Student: The target is a DUF3501 family protein from an Ignavibacteria bacterium.

Target sequence: MKKISFSELKNIYDYEKVRIEFRNQIIKIKKNRRIQIGNNITLVFENRETVIFQVQEMMRLEKLVDRKLIQQEIDIYNQLIPEKNQLCATMLIEIQERQYIKPILDSLSGLNDKCVFLEFDNEKVEPIFDQGQLTDGRVSAVQYLTFSLSKNQKEKFIRLGSDPKILIDHKNYTAESPFTEEMKKVLIEDLLSEE

Starting minibinder: MSDYELTIEFEVDDEDRELTVTASVTFDDEEKTLVLEARFDLERLSEPEIRKKFFDILDQYLDDEDLDRVMNEVNERVNAFLDEYNS

Modelled complex:
């Protein structure tokens, strides 16, 4: 997908005029981009619109008007834009009670290494986690994943009946979740949009 | 509009070169607490990247008004921490 440029963004004054409608559109877009795997882990697959929304919201919250400061936000968020043959997702580890934060996150140590997969048509794609784990293989509640498909894997993903799913196979967390047909459709559109 | 409680703890580990931010948001009229733990590289520590992680999780669960209130307090607390850390 094409990286976001400054010219695509509304200034904070113009953004306020369309913000509520835009946010409602993003909620609808995310409905077919969100997948829960087991009880605690959700992936939200990013596209240009979801990333533009995040930049516009940060500009609004920080009242950014300086082009240099706005460009810094753009540069940070452009890391979420899928490049050729990629899918990018935000991983959320959902914890409902404070007492469970440490036990749950500690139990998921090593999640970034040979535990998370996108599977379809006998292919198995392991994502790269952003920054890797900083120490001990421990994970944060929010992290960013990049799935890179070969040309052959992209062709297999697009096929009718490829039946994509997310698999998590960790010693303390084993779950899988198939894509809905609508989720597969929107992610096929993402993979084809780079062309 | 209900009252909420935000708890944020910043833990600096100079040996591992990491910042751990642990936070919870509890609304008085809700049965659940929203929780976050995120880790950051001390050598690339920036206010925008810390705020991004808070926004990414809170936006999934909070309505627009609650999100603005909580994010404004988060920004204040992050700025105060960074001012002290960089002084």
């Amino acid at each position: 997908m094409k990286k976001i440029s400054f010219s695509e963004l509304k200034n904070i004054y113009d953004y306020e005029k369309v913000r509520i409608e835009f946010r409602n559109q993003i909620i609808k877009i995310k409905k077919n981009r969100r997948i829960q795997i087991g009880n605690n882990i959700t992936l939200v697959f990013e596209n240009r619109e979801t990333v533009i929304f995040q930049v516009q919201e940060m500009m609004r919250l920080e009242k950014l008007v300086d082009r240099k400061l706005i460009q810094q936000e753009i540069d940070i968020y452009n890391q979420l834009i899928p490049e050729k043959n990629q899918l990018c997702a935000t991983m959320l580890i959902e914890i409902q009670e404070r007492q469970y934060i440490k036990p749950i996150l500690d139990s998921l140590s090593g999640l970034n290494d040979k535990c998370v997969f996108l599977e379809f048509d006998n292919e198995k794609v392991e994502p790269i986690f952003d920054q890797g784990q900083l120490t001990d293989g421990r994970v944060s509640a929010v992290q960013y994943l990049t799935f890179s498909l070969s040309k052959n894997q992209k062709e297999k993903f697009i096929r009718l009946g490829s039946d994509p799913k997310i698999l998590i196979d960790h010693k303390n967390y084993t779950a899988e979740s198939p894509f809905t047909e609508e989720m597969k459709k929107v992610l096929i559109e993402d993979l084809l949009s780079e062309e | 509009m209900s009252d909420y409680e935000l708890t944020i703890e910043f833990e600096v580990d100079d040996e591992d070169r990491e910042l751990t931010v642990t936070a919870s948001v509890t609304f008085d009229d809700e049965e659940k607490t929203l929780v976050l733990e995120a880790r950051f590289d001390l050598e690339r520590l920036s206010e925008p990247e810390i705020r991004k992680k808070f926004f990414d999780i809170l936006d999934q669960y909070l309505d627009d008004e609650d999100l603005d209130r909580v994010m404004n307090e988060v920004n204040e607390r992050v700025n105060a921490f960074l001012d002290e850390y960089n002084s």

All structures and binding outcomes here are computed predictions, not laboratory measurements.

Is V35L expected to increase the binder's affinity?

Tutor: No real change is expected, so the starting design stays. The binder's Val35, on its third strand, rests against the target's Ile95 and Ile101. Leucine keeps both and also reaches Gln96, Glu97 and Arg98, but the wider contact brings no evident benefit.

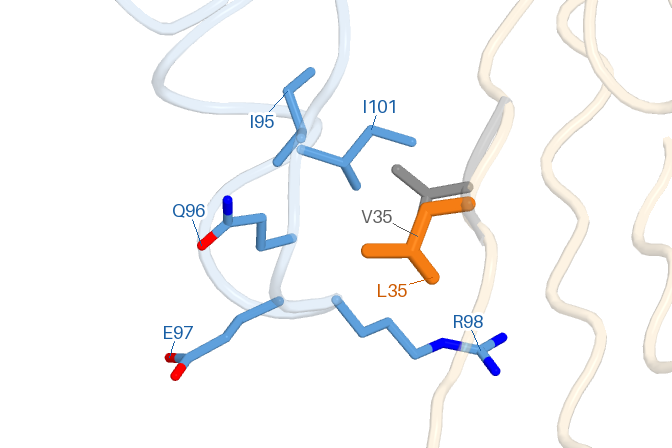
V35L beside target Ile95, Arg98 and Ile101, with the old side chain gray, the new one orange and target residues blue. The close-ups each come from a single predicted structure, whose polar contacts are dashed; the discussion ignores those that don't recur across predictions.

Student: Is the I57Y variant predicted to bind worse?

Tutor: No, better, and it becomes the best design so far. In the binder's first helix, Ile57 lies against the target's Val142. Tyrosine keeps that contact, adds the target's Ala141 and hydrogen-bonds to the backbone of its Ile93. The site probably suits a ring that covers nonpolar surface while offering a hydroxyl to the backbone.

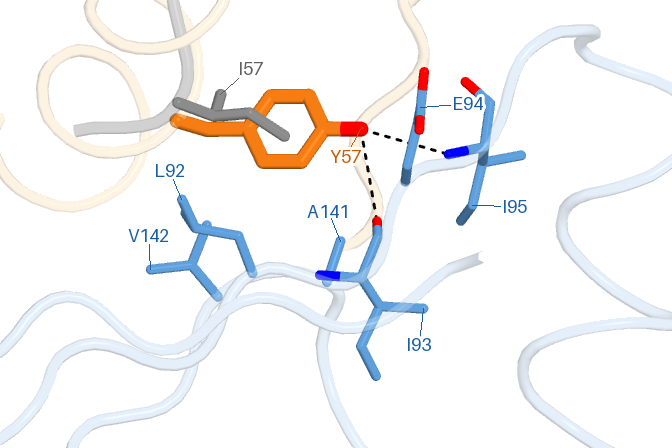
I57Y with target Ile93, Ala141 and Val142.

Student: Is predicted binding preserved with T22E, S46I and D68Y together?

Tutor: No, it falls sharply, and all three are dropped. The binder's Thr22 and Ser46 only graze the target, while Asp68, in its second helix, forms a salt bridge with the target's Arg60. Tyrosine cannot supply that charge, but the variant has no reliable pose, so the cause remains open.

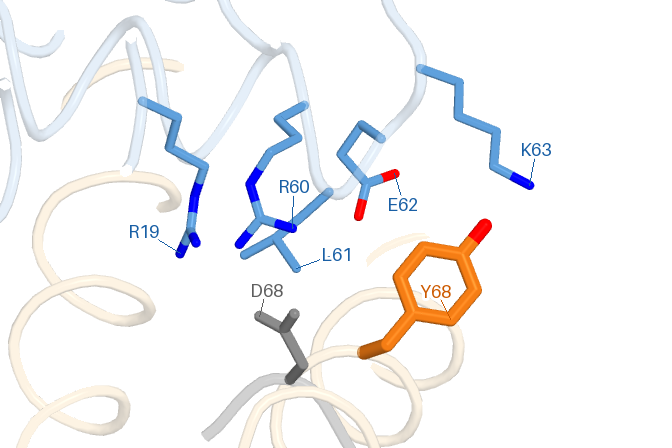
D68Y near target Arg19, Arg60 and Leu61, with the variant laid onto the earlier design's pose.

Student: Are E18K, D56G and Y61W expected to raise affinity?

Tutor: No; a large decrease is expected, and the pose shifts. Binder Lys18 finds a salt bridge with target Asp136. In the first helix, however, Gly56 gives up the aspartate's hydrogen bond to target Tyr144, and Trp61 loses the tyrosine's hold on target Glu94. Glycine may also loosen the helix, though this trial cannot separate the effects.

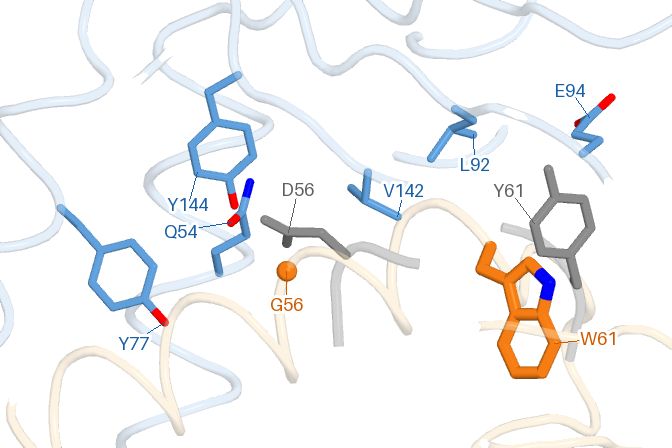
D56G and Y61W near target Gln54, Glu94 and Tyr144.

Student: Does the variant with V35Q, F55Q and N75H bind worse in the predictions?

Tutor: Yes, worse, so it is set aside. Binder positions 35 and 75 keep their contacts, including the latter's hydrogen bond to target Glu62. The visible loss is in the first helix: Phe55 spreads across the target's Gln54, Glu57, Met58 and Leu61, whereas glutamine meets only Met58. That makes F55Q a suspect, without isolating it.

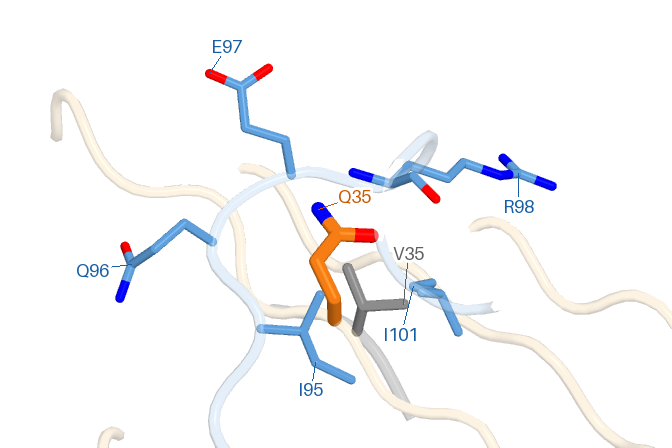
V35Q with target Ile95, Glu97, Arg98 and Ile101.

Student: Does Q60E preserve predicted binding?

Tutor: It preserves and improves it, giving a new best design so far. Gln60, in the binder's first helix, hydrogen-bonds to the target's Arg34 and leans on its Leu92. Glutamate still meets Leu92 and forms salt bridges with Arg34 and Lys30. Since the shape hardly changes, the likely benefit is a negative charge facing a positive patch.

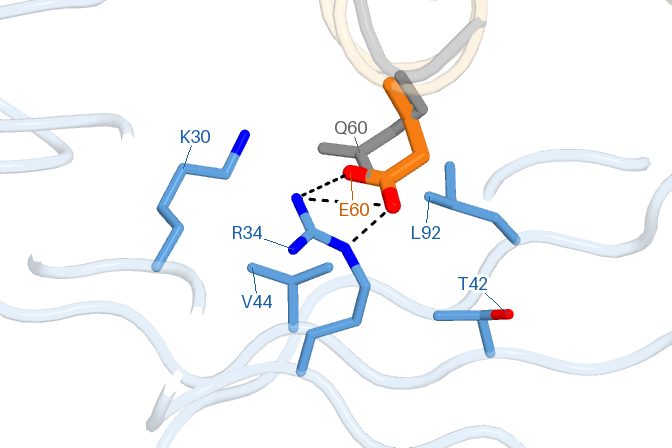
Q60E with target Lys30, Arg34 and Leu92.

Student: Should we expect higher affinity from V35L, D56I and D68L?

Tutor: No, lower, and none is kept. Binder Ile56 touches the target's Gln54, Thr90 and Tyr144 but cannot make the aspartate's hydrogen bond to Tyr144. Leu68 forfeits the salt bridge to target Arg60, and Leu35 lacks the valine's backbone hydrogen bond to target Ile95. V35L was neutral earlier, so suspicion falls on replacing one or both aspartates with greasy residues.

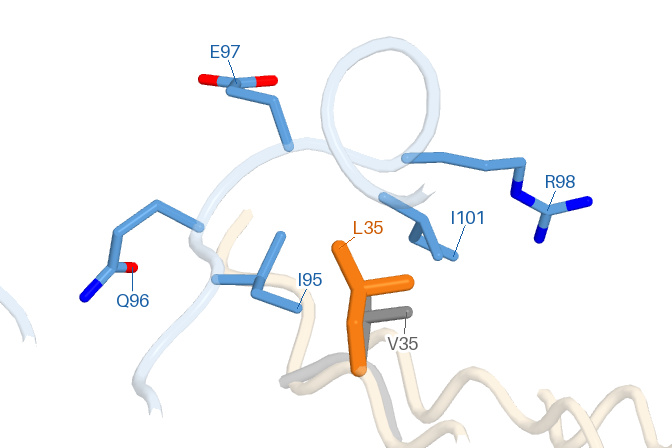
V35L with target Ile95, Glu97, Arg98 and Ile101.

Student: Is E18D predicted to weaken binding?

Tutor: No, it comes out about equal and is not adopted. Glu18, on the binder's second strand, hydrogen-bonds to Thr135 in a target loop. The shorter aspartate has no lasting contact, which suggests that this bond contributes little.

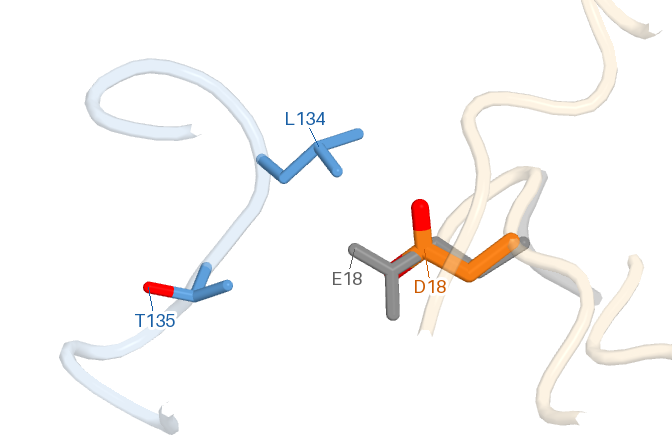
E18D near target Leu134 and Thr135.

Student: Is binding expected to survive K52M?

Tutor: Yes, essentially unchanged, so lysine stays in the best design so far. From the binder's first helix, Lys52 lies along the target's Ile76, Tyr77 and Leu80 and hydrogen-bonds to Tyr144. Methionine loses that bond and Ile76, but nestles against Tyr77, Leu80 and Tyr144. The long nonpolar stretch they share may matter more than the charged tip.

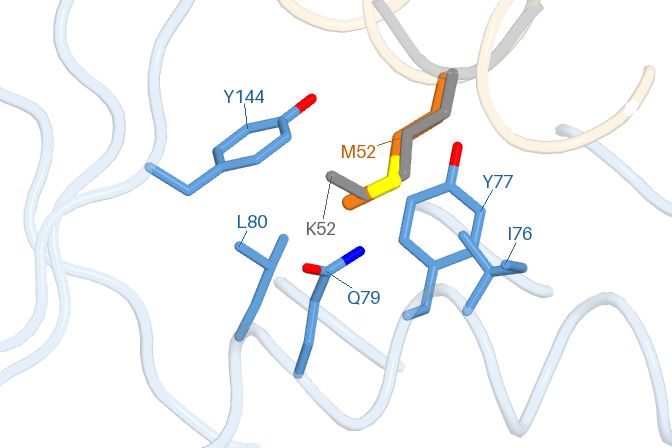
K52M with target Ile76, Tyr77, Leu80 and Tyr144.

Student: Are L34Y, P48R and D64A expected to increase affinity?

Tutor: No change is expected, and they are left behind. Binder Pro48 touches target Ile76; arginine adds a hydrogen bond to the target's Gln72 and a salt bridge to its Glu73. Meanwhile, Ala64 surrenders the aspartate's salt bridges to target Arg19 and Arg23, and Tyr34 makes no stable contact. Gains and losses may cancel, and the binder's Asp68 and Asp59 pick up those arginines.

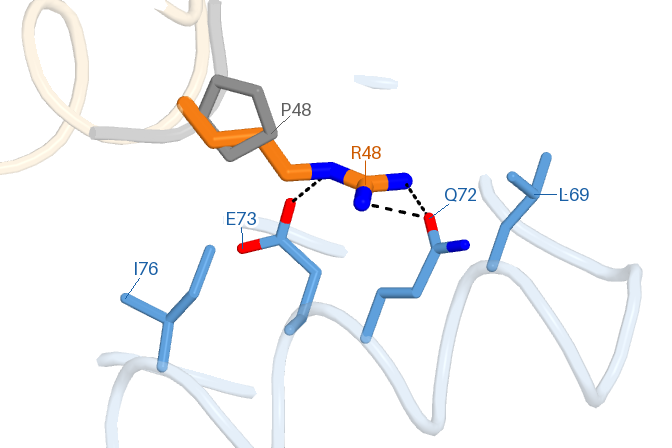
P48R with target Gln72, Glu73 and Ile76.

Student: Is the R51Q variant modelled to bind worse?

Tutor: No, about equally, so the best design so far stands. Arg51, in the binder's first helix, touches the target's Met58 and pairs with its Glu62 and Glu73. Glutamine has only a hydrogen bond to Glu62. Those salt bridges seem dispensable, perhaps because water competes well for the charges.

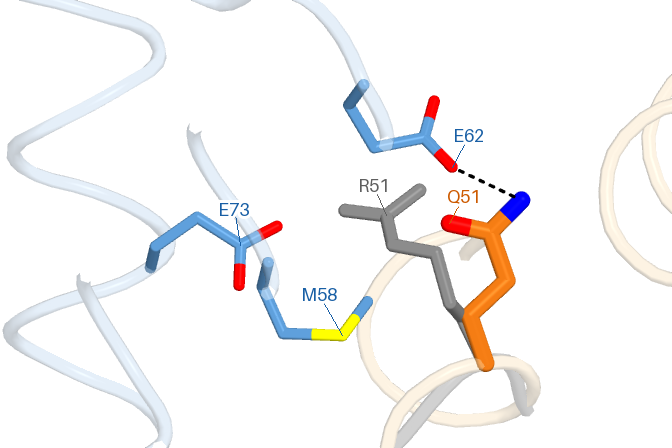
R51Q with target Met58, Glu62 and Glu73.

Student: Is predicted binding preserved with F55V?

Tutor: No, it is reduced, and phenylalanine stays. Like glutamine earlier, valine at binder position 55 reaches only the target's Met58, abandoning Gln54, Glu57 and Leu61. This time the substitution stands alone. Valine is hydrophobic too, so the ring's breadth probably matters, although valine's poorer fit to a helix could contribute.

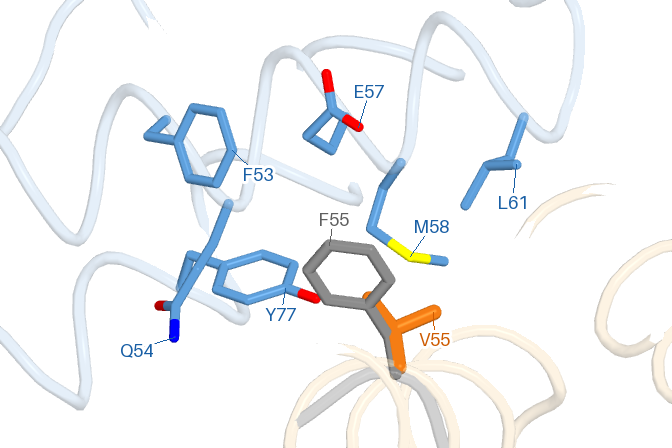
F55V with target Gln54, Glu57, Met58 and Leu61.

Student: Is N72Y expected to strengthen binding?

Tutor: No; no change is expected, and it is not carried forward. Asn72, in the binder's second helix, only brushes the target's Leu61, and tyrosine finds no steady partner. A larger side chain seems to offer little without a surface to settle on.

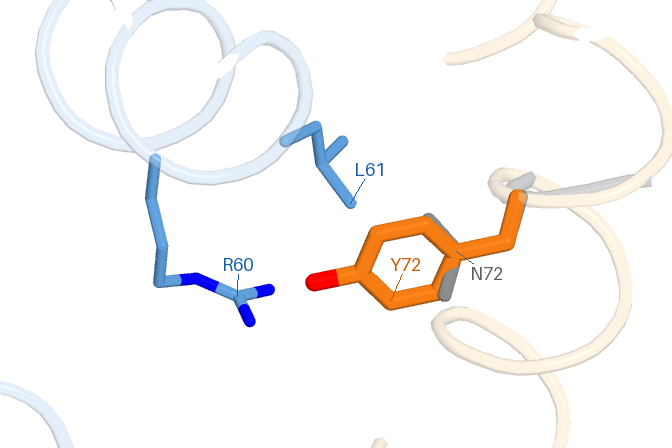
N72Y near target Arg60 and Leu61.

Student: Do the predictions have E18N binding worse?

Tutor: No, about the same, so the binder keeps Glu18. Asparagine loses contact with target Thr135, as aspartate does, and removes the charge as well. Neither the reach nor the negative charge looks essential here.

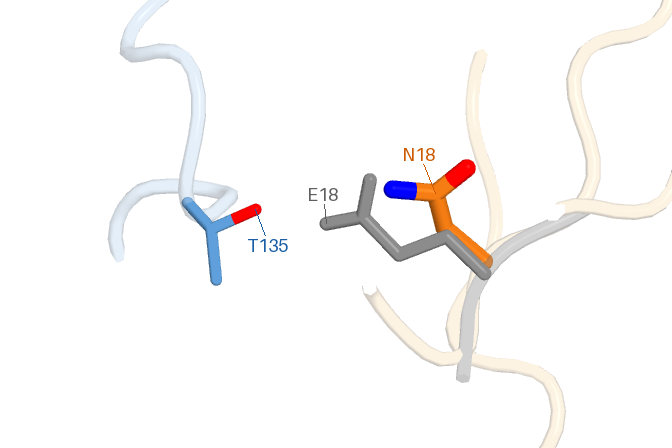
E18N near target Thr135.

Student: Does A38L maintain predicted binding?

Tutor: It improves it, and this is now the best design so far. Ala38, on the binder's third strand, scarcely reaches the target's Ser140. Leucine extends onto the target's Ala141 and Val142, the patch that binder Tyr57 also uses. Covering more of that nonpolar surface is the likely reason, though contacts elsewhere shift too.

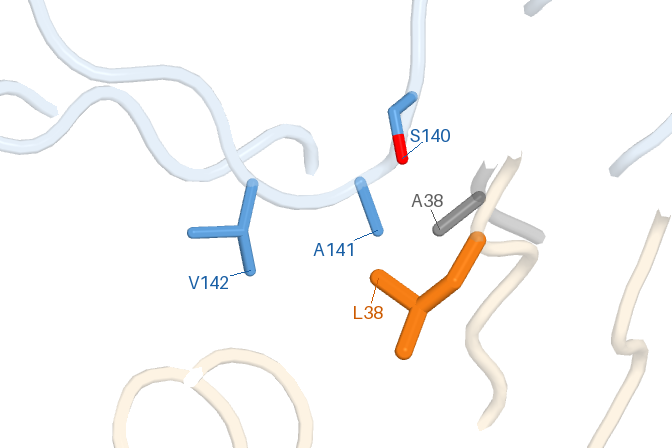
A38L with target Ser140, Ala141 and Val142.

Student: Are R51K, K52M and D63E together expected to increase affinity?

Tutor: Yes, an increase is expected, and all three join the best design so far. Binder Lys51 keeps the salt bridge to target Glu62 but lets go of Glu73 and Met58. Met52 covers the target's Ile76, Tyr77, Leu80 and Tyr144 without the lysine's hydrogen bond. Glu63, in a binder loop, grazes target Arg23 just as aspartate does. Elsewhere, binder Lys53 pairs with target Asp130. The contacts don't clearly explain the gain, and K52M alone was neutral earlier, so no single substitution earns the credit.

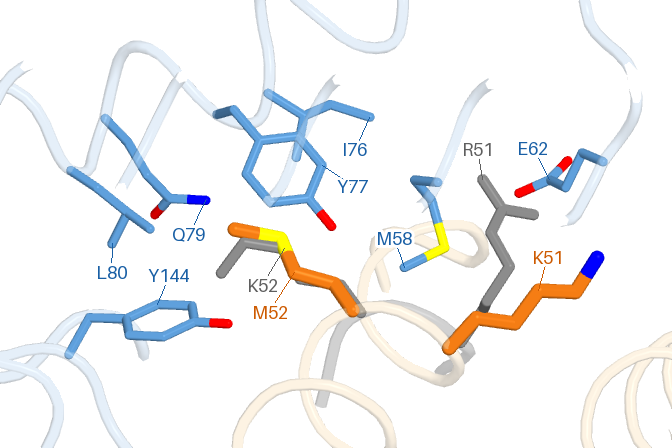
R51K and K52M with target Glu62, Ile76, Tyr77, Leu80 and Tyr144.

Student: Is the D41P variant predicted to bind worse?

Tutor: No, about equally, and it is not kept. Asp41, on the binder's third strand, skims the target's Gln131 and Leu134; proline skims Gly132 and Leu134. With so little contact either way, this edge position appears to tolerate even a rigid residue.

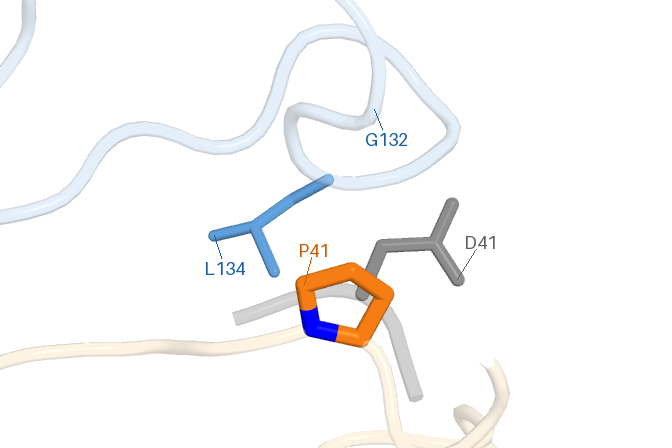
D41P near target Gly132 and Leu134.

Student: Which design is best overall?

Tutor: The one carrying A38L, R51K, K52M, I57Y, Q60E and D63E. It is predicted to bind far better than the starting design, with a confidently modelled interface.

Final sequence: MSDYELTIEFEVDDEDRELTVTASVTFDDEEKTLVLELRFDLERLSEPEIKMKFFDYLDEYLEDEDLDRVMNEVNERVNAFLDEYNS

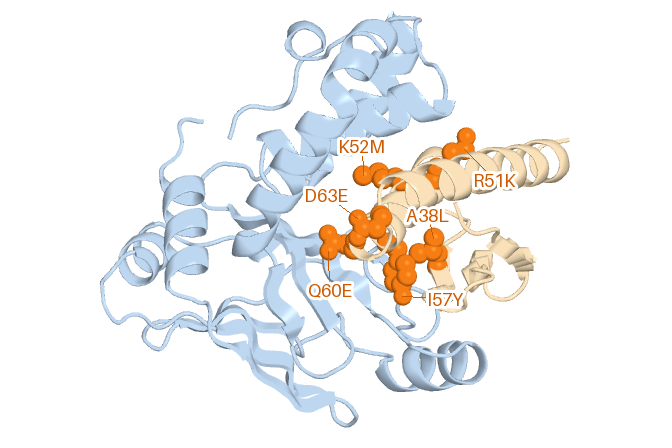
The final complex, with the target pale blue, the binder pale orange and side chains that differ from the start as orange spheres.

Student: What does this target want from a binder?

Tutor: The predictions favor a first helix that carries much of the interface, supported by the third strand. Single substitutions give the clearest guidance: a broad ring at binder position 55 over the target helix bearing Met58, tyrosine at 57 and leucine at 38 around target Val142, and glutamate at 60 facing target Lys30 and Arg34.

At binder position 52, a long side chain, either lysine or methionine, suits the target's Tyr77, Leu80 and Tyr144. Position 51 accepts arginine, lysine or glutamine beside target Glu62, and 35 accepts valine or leucine against target Ile101. Binder Asp56, bonded to target Tyr144, and Asp68, paired with target Arg60, look worth keeping, although they were only replaced alongside other residues.

The predictions argue against shrinking the binder's Phe55 and, less firmly, against trading those aspartates for uncharged side chains. They show little to gain from the changes tried at peripheral binder positions 18, 41 and 72.